User: The target is a Clostridium transglycosylase: MNTYQKVICDKCQHEFNLGEKNVKKHWINKDKQIEETYFICPKCKHKYVISITDADVRNIIKSCKGIESEIRKLSDSVTNLLKNRDAILSVAKKKSLELEKQWIQ
The starting nanobody, numbered sequentially like the target, is: EVQLVESGGGLVQPGRSLTLSCAASGFTFFIKAMGWYRQAPGKQRELVAAIDDEGTKYADSVKGRFTISRDNAKNSIYLQMNSLRPEDTALYYCAASLVRGYPFAYWGQGTQVTVSS

Here is the predicted structure of the unmutated complex.
Amino acid sequence: MNTYQKVICDKCQHEFNLGEKNVKKHWINKDKQIEETYFICPKCKHKYVISITDADVRNIIKSCKGIESEIRKLSDSVTNLLKNRDAILSVAKKKSLELEKQWIQ
Amino acid sequence: EVQLVESGGGLVQPGRSLTLSCAASGFTFFIKAMGWYRQAPGKQRELVAAIDDEGTKYADSVKGRFTISRDNAKNSIYLQMNSLRPEDTALYYCAASLVRGYPFAYWGQGTQVTVSS
């Protein structure tokens, strides 16, 4: 993995890790199911709002996450098939070169 | 869940050009901004360029020489670096923010740019 999660607060330049303990959710309006997702800089306490969602938006996000998971599975499968094809072709290429050395002058 | 892969770094002569690329993959729905930071040995990491839906931002030291661009279809950003100078030598990091503004929260591993004769 070549990505890491470190926030540099653009208000006070404090560096902190972004994780499950930093990302918070609360109801802006519980009856209408309006939810705010945010994090707070632990040093300067500035609030950063990631999103404001209702139930419809959250259902769409859930569906998109499902699609993204399926895309990753397909991408992994394609990568594995390409590796298998290349390995099999490499064996055939090596054997063919050995035959050429034996039978062609 | 979000992966940032940089490419395009290398060794170049002063005055030449280089293009850096960064592709974001995984669940990118919440990414609001992307950009480039750089860090030279012994120095603090500094913002080079950033882009979001409202526009672009550049460090004063690179204005007029560097251009950031974005391809939303590929979830990718690019940094065109022209008129490179030895002081541009650094490890260049791709970064992404979950919010408007630039409190970047996801970072790539970086790609080295070396400007030397």

Model: All structures and binding outcomes here are computed predictions, with no experiments behind them.

User: Does the nanobody mutant Val99Tyr+Tyr102Phe+Ala105Thr still hold onto the target as well as before?

Model: No, it is predicted to hold on less well. In the binder's CDR3 loop, Val99 rests against target Phe39, Tyr48 and Ile50, while residues 102 and 105 make backbone hydrogen bonds. The mutant has no reliable bound model; tyrosine may be too bulky at 99.

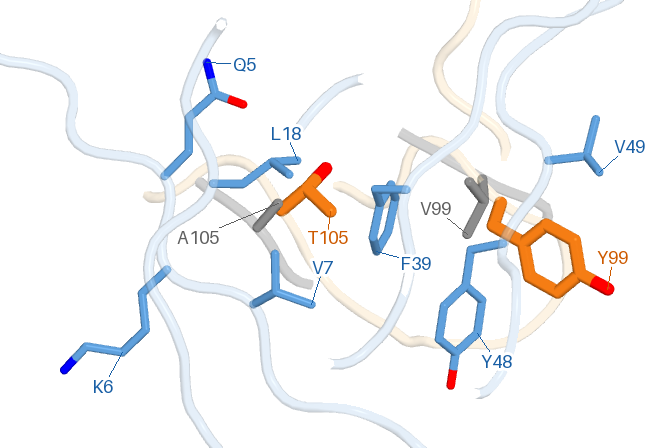
Ala105Thr and Val99Tyr are shown by target Val7, Phe39 and Tyr48, with old side chains gray, new ones orange and target residues blue. Dashes in these pictures mark polar contacts in a single prediction; the text goes by what most predictions agree on, which may be fewer bonds.

User: What's the verdict on Phe27Leu+Val99Leu+Tyr102Val?

Model: Unfavourable, with weaker predicted binding. Binder Phe27, in CDR1, lies against Ile61, Cys64 and Lys65 on a target helix. Leucine may cover them less well, but the mutant's placement is uncertain.

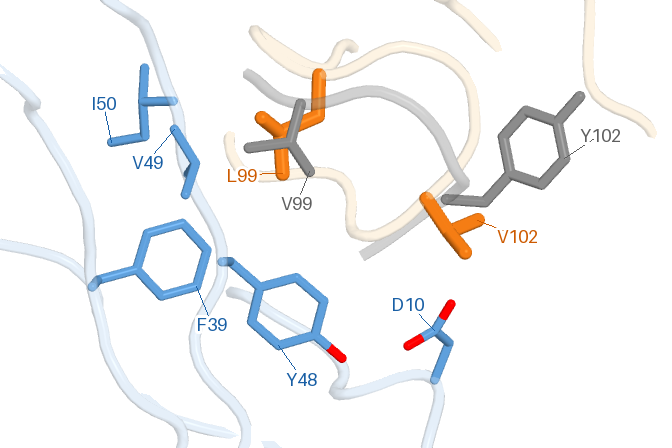
Val99Leu and Tyr102Val appear with target Asp10, Phe39 and Tyr48.

User: Compared with the parent sequence, does Phe27Leu+Phe30Tyr+Val99Ile improve binding?

Model: No, predicted binding declines. Binder Phe30 spans target Ile50, Ser51 and Ile61, so all three substitutions alter packing residues. Without a dependable model, none can be singled out.

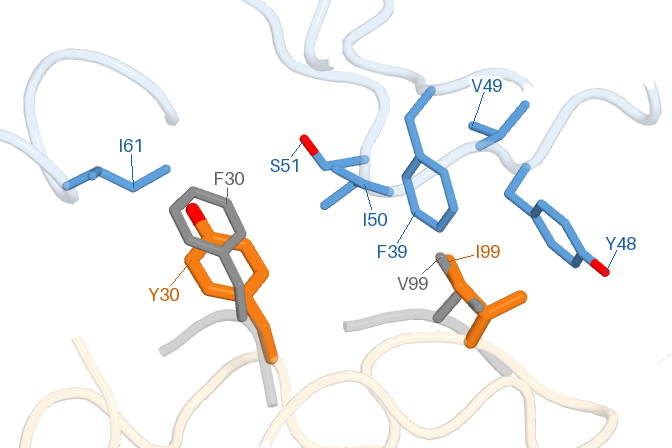
Val99Ile and Phe30Tyr appear with target Phe39, Ile50 and Ile61.

User: Say whether Thr28Leu+Pro103Ile raises binding.

Model: It does in the prediction, and this becomes the parent sequence. Binder Ile103 touches target Asp10 and Tyr48, as proline does, while residue 28 makes no lasting contact either way. Binder Tyr102 loses its backbone hydrogen bond to target Asp10. Replacing proline may let CDR3 settle better against the target's strands, though neither substitution is tested alone.

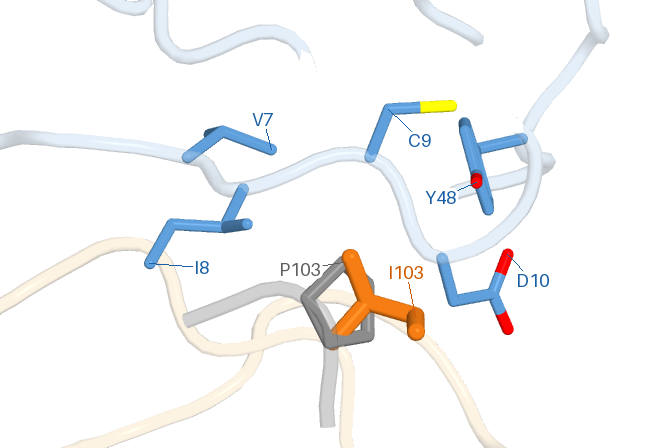
Pro103Ile is shown with target Val7, Asp10 and Tyr48.

User: Should I prioritize Phe27Gln+Phe30Ser+Tyr106Arg when choosing binders to make?

Model: No, deprioritize it; predicted binding falls sharply. The parent's two phenylalanines meet the target's helix and Ile50, and its Tyr106 meets target Thr3 and Gln5. No convincing complex emerges, plausibly because polar replacements remove hydrophobic packing.

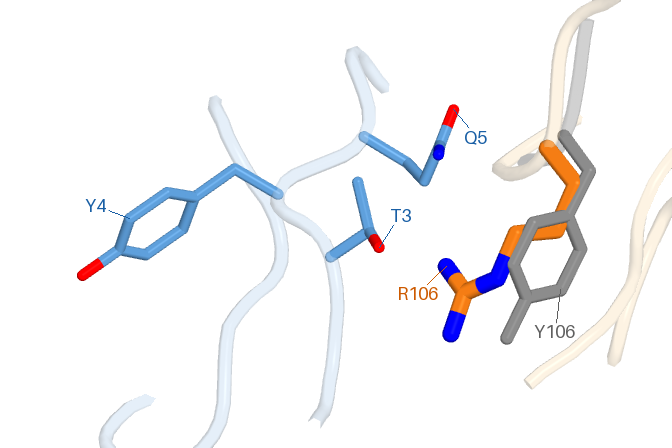
Tyr106Arg is shown with target Thr3, Tyr4 and Gln5.

User: Predict the direction in which Ala33Ile+Asp52Ser+Val99Thr shifts affinity.

Model: Upward; affinity is expected to rise, making this the parent sequence. Binder Thr99, shaped like valine but bearing a hydroxyl, keeps the old contacts and adds target Val49. Binder Tyr102 regains its bond to target Asp10 and binder Ile103 reaches target Val7, while some framework contacts with target Thr3 and Tyr4 disappear. Binder residues 33 and 52 have no consistent contacts but could help indirectly.

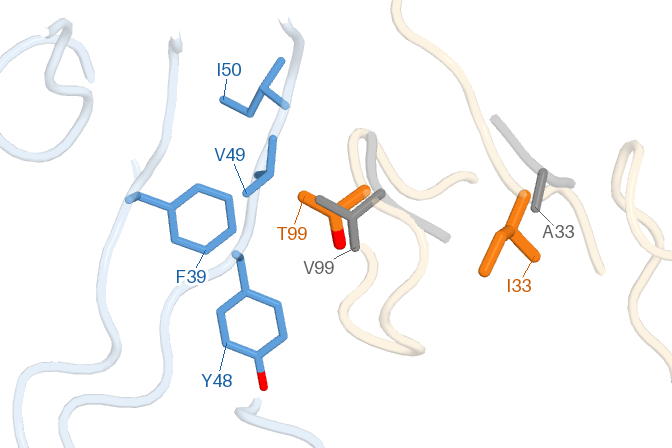
Val99Thr and Ala33Ile appear with target Phe39, Tyr48 and Val49.

User: Does Phe30Tyr+Glu54Asp hold on as well as its parent?

Model: Yes, about as well in the prediction, so the parent sequence stays. Binder Tyr30 keeps target Ile50 and Ser51 but loses Ile61, suggesting that either ring serves. Binder residue 54 has no stable partner on the target in either form.

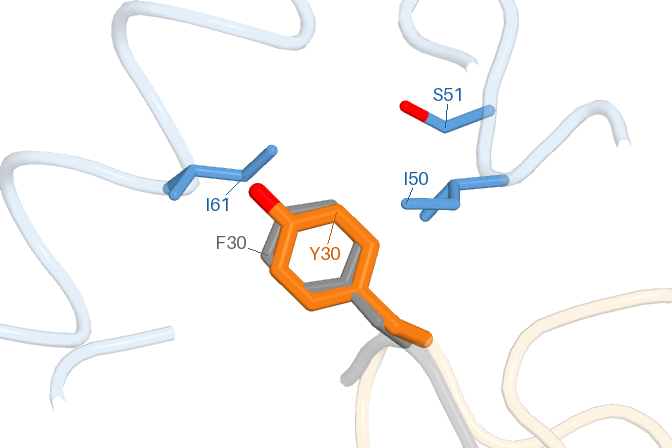
Phe30Tyr is shown with target Ile50, Ser51 and Ile61.

User: What's the verdict on Phe30Tyr+Tyr102Phe+Tyr106Ile?

Model: Neutral. Predicted binding is essentially unchanged, and the parent sequence stays. Binder Tyr30 behaves as before, and Phe102 keeps the backbone bond to target Asp10, which needs no side-chain hydroxyl. Binder Tyr106 only grazes target Gln5, so losing that contact probably costs little.

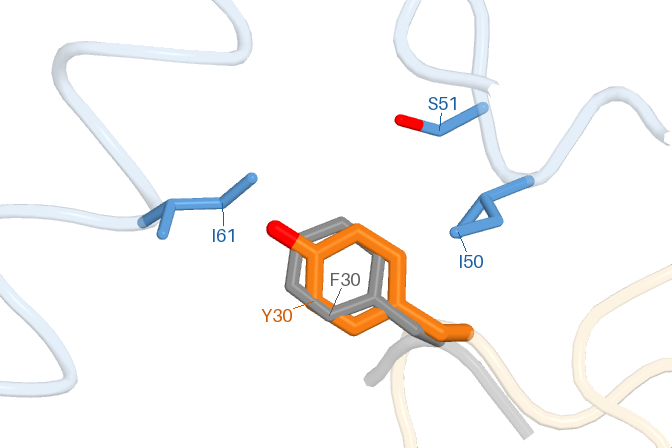
Phe30Tyr appears beside target Ile50, Ser51 and Ile61.

User: Does Phe30Met+Ile103Arg+Tyr106Trp improve on the parent sequence?

Model: No, computed binding declines steeply. In this parent, Ile103 nestles among target Val7, Ile8, Cys9, Phe16, Phe39 and Tyr48. Charged arginine probably suits that hydrophobic pocket poorly, although the triple mutant cannot be placed reliably.

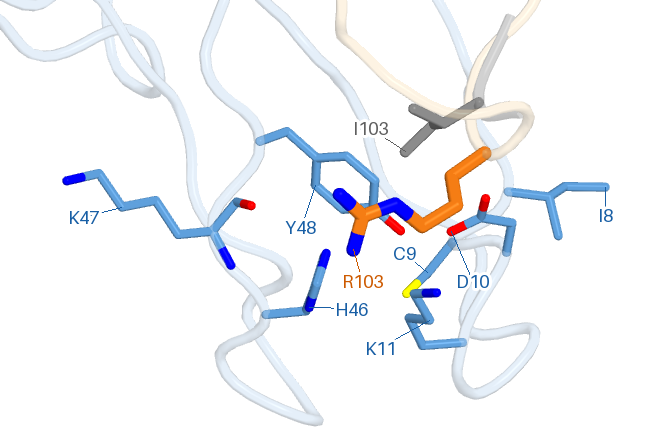
Ile103Arg is laid onto the parent's pose near target Ile8, Asp10 and Tyr48.

User: Say whether Thr99Asp+Gly101Arg+Phe104Leu raises binding.

Model: It doesn't; it greatly lowers predicted binding. Binder Gly101 and Phe104 only brush the target, whereas Thr99 sits against its hydrophobic strand residues. With no trustworthy model, possible causes include burying a charge at 99 and losing glycine's flexibility.

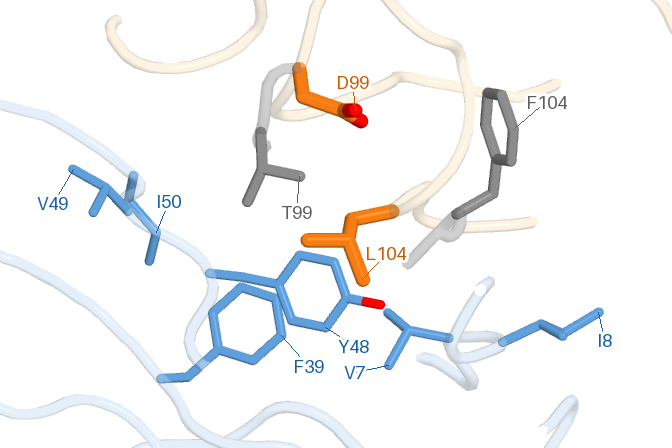
Thr99Asp and Phe104Leu appear with target Val7, Phe39 and Tyr48.

User: Should I prioritize Phe27Glu+Leu98Phe+Ala105Thr?

Model: No; expected binding falls a long way. Binder residue 27 gives up packing against target Ile61 and Lys65 and brings a negative charge near target Glu68, which probably repels it. Binder Phe98 adds target Leu18 and Phe39, and binder Thr105 meets target Val7, but binder Phe30 loses target Ile50.

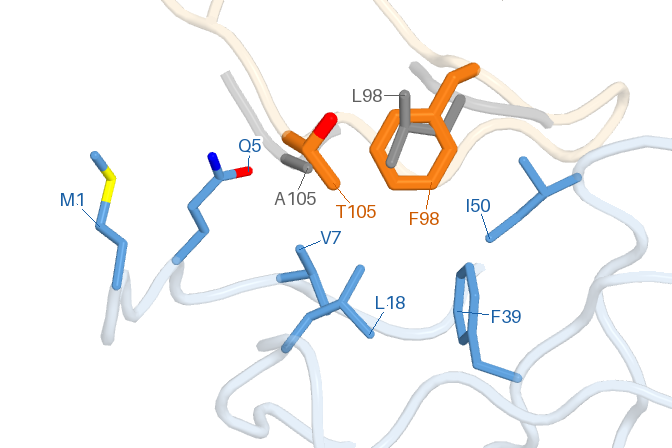
Leu98Phe and Ala105Thr appear with target Val7, Leu18 and Phe39.

User: Which way does Phe27Asp+Phe30Ile+Tyr102Asn shift affinity?

Model: Downward; predicted affinity drops heavily. The binder loses rings that contact target Ile61, Ile50 and Asp10, and no clear binding arrangement remains. Aspartate at 27 may share glutamate's difficulty beside the helix.

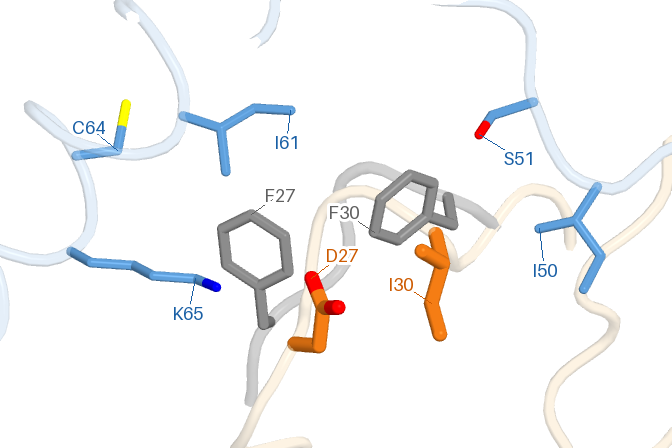
Phe30Ile and Phe27Asp appear with target Ile50, Ile61 and Lys65.

User: Does Ile103Leu+Phe104Tyr still hold onto the target as well?

Model: No, its modelled hold is far weaker. Binder Leu103 lacks isoleucine's contacts with target Cys9 and Phe16, Tyr104 remains peripheral, and Tyr102 stops packing against target Asp10. Leucine may fit the pocket less well.

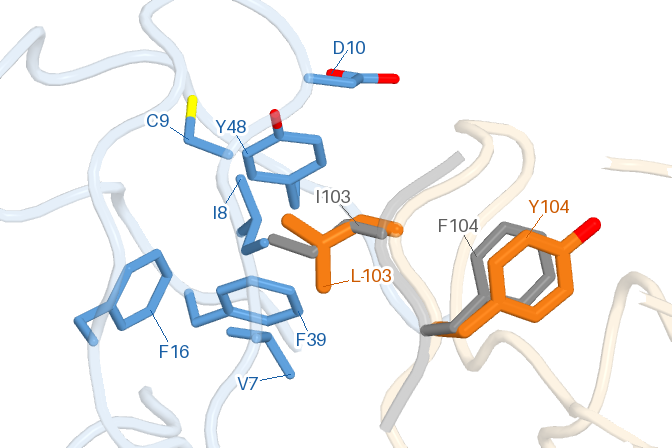
Ile103Leu and Phe104Tyr appear with target Val7, Cys9 and Phe16.

User: What's the verdict on Tyr102Phe+Ile103Leu?

Model: Unfavourable, with much weaker predicted binding. Both residues keep their target partners, so the contacts don't explain it. Tyr102Phe is tolerated in an earlier mutant while both Ile103Leu mutants suffer, hinting that isoleucine's branching next to the backbone matters.

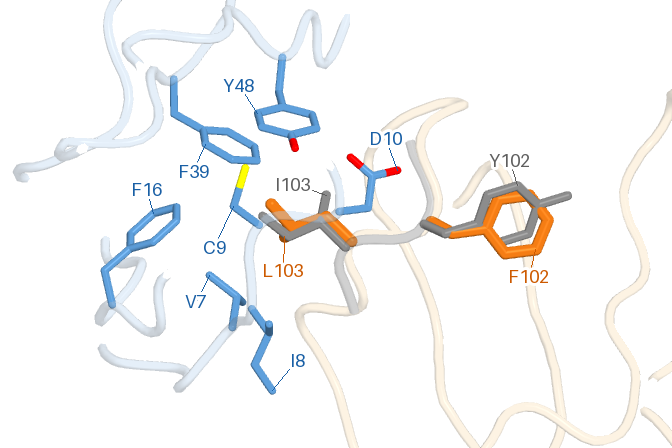
Ile103Leu and Tyr102Phe appear with target Asp10, Phe16 and Tyr48.

User: Against the parent sequence, does Leu98Ile+Ile103Phe improve binding?

Model: No, computed binding declines greatly. Binder residue 98 still touches target Ile50, and binder Phe103 meets the same pocket residues, so the contacts offer no explanation. The ring may be the wrong shape there.

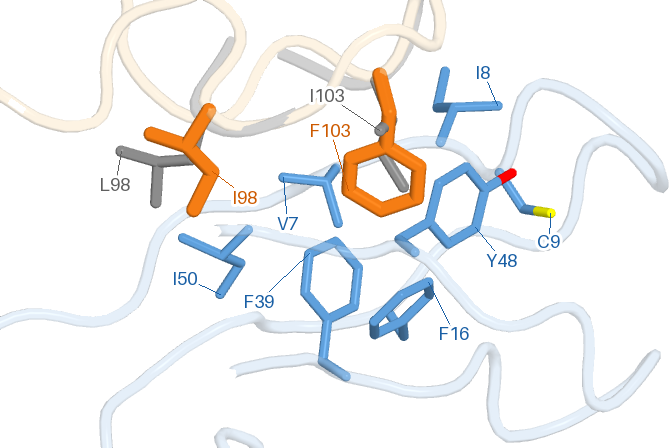
Ile103Phe and Leu98Ile appear with target Phe16, Phe39 and Ile50.

User: Say whether Glu54Asp+Leu98Ile+Ala105Met raises binding.

Model: It does, by prediction, and all three carry forward. Binder Ala105 only skims target Gln5, Val7 and Leu18, whereas the longer, flexible methionine packs against Gln5 and Phe39. Binder Ile98 keeps target Ile50, though binder Thr99 and Ile103 lose target Ile50 and Cys9, respectively. Methionine's reach is a plausible cause, but it is not isolated.

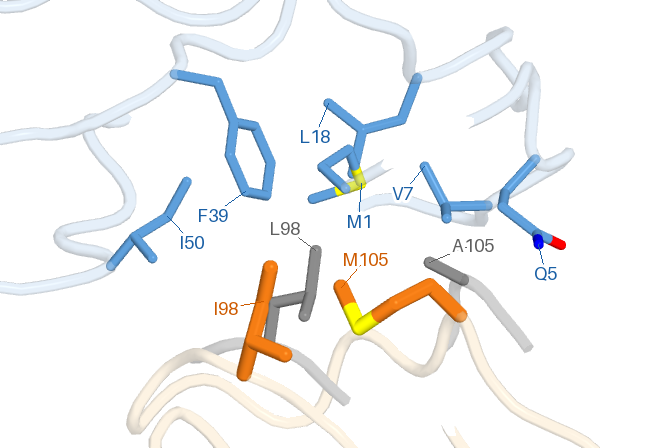
Ala105Met and Leu98Ile appear with target Gln5, Phe39 and Ile50.

User: Which design is best overall?

Model: The one carrying Thr28Leu+Ala33Ile+Asp52Ser+Glu54Asp+Leu98Ile+Val99Thr+Pro103Ile+Ala105Met. It is predicted to bind far better than the start, with moderate confidence in its interface. Its sequence is: EVQLVESGGGLVQPGRSLTLSCAASGFLFFIKIMGWYRQAPGKQRELVAAISDDGTKYADSVKGRFTISRDNAKNSIYLQMNSLRPEDTALYYCAASITRGYIFMYWGQGTQVTVSS

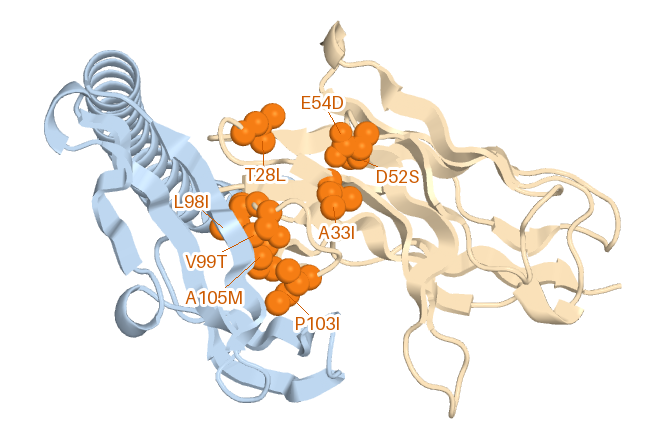
The whole complex shows the target in pale blue and the binder in pale orange, with substituted side chains as orange spheres.

User: What does this target want from a binder?

Model: The predictions favour uncharged CDR3 side chains shaped to the target's hydrophobic strands. Binder position 103 prefers isoleucine, among target Val7, Ile8, Phe16, Phe39 and Tyr48. Around it, the binder does well with compact threonine at 99, leucine or isoleucine at 98 and methionine at 105, although these preferences come from combined substitutions. Tyrosine or phenylalanine at 102 preserves the backbone bond to target Asp10.

In CDR1, the models favour keeping Phe27 and Phe29 against target Ile61, phenylalanine or tyrosine at 30 against target Ile50 and Ser51, and Lys32 hydrogen-bonded to the target's Ile50 backbone, though 29 and 32 are never varied.

They argue against acidic residues at binder position 27, larger or charged residues at 99, and arginine, phenylalanine or even leucine at 103, where hydrophobicity alone seems insufficient.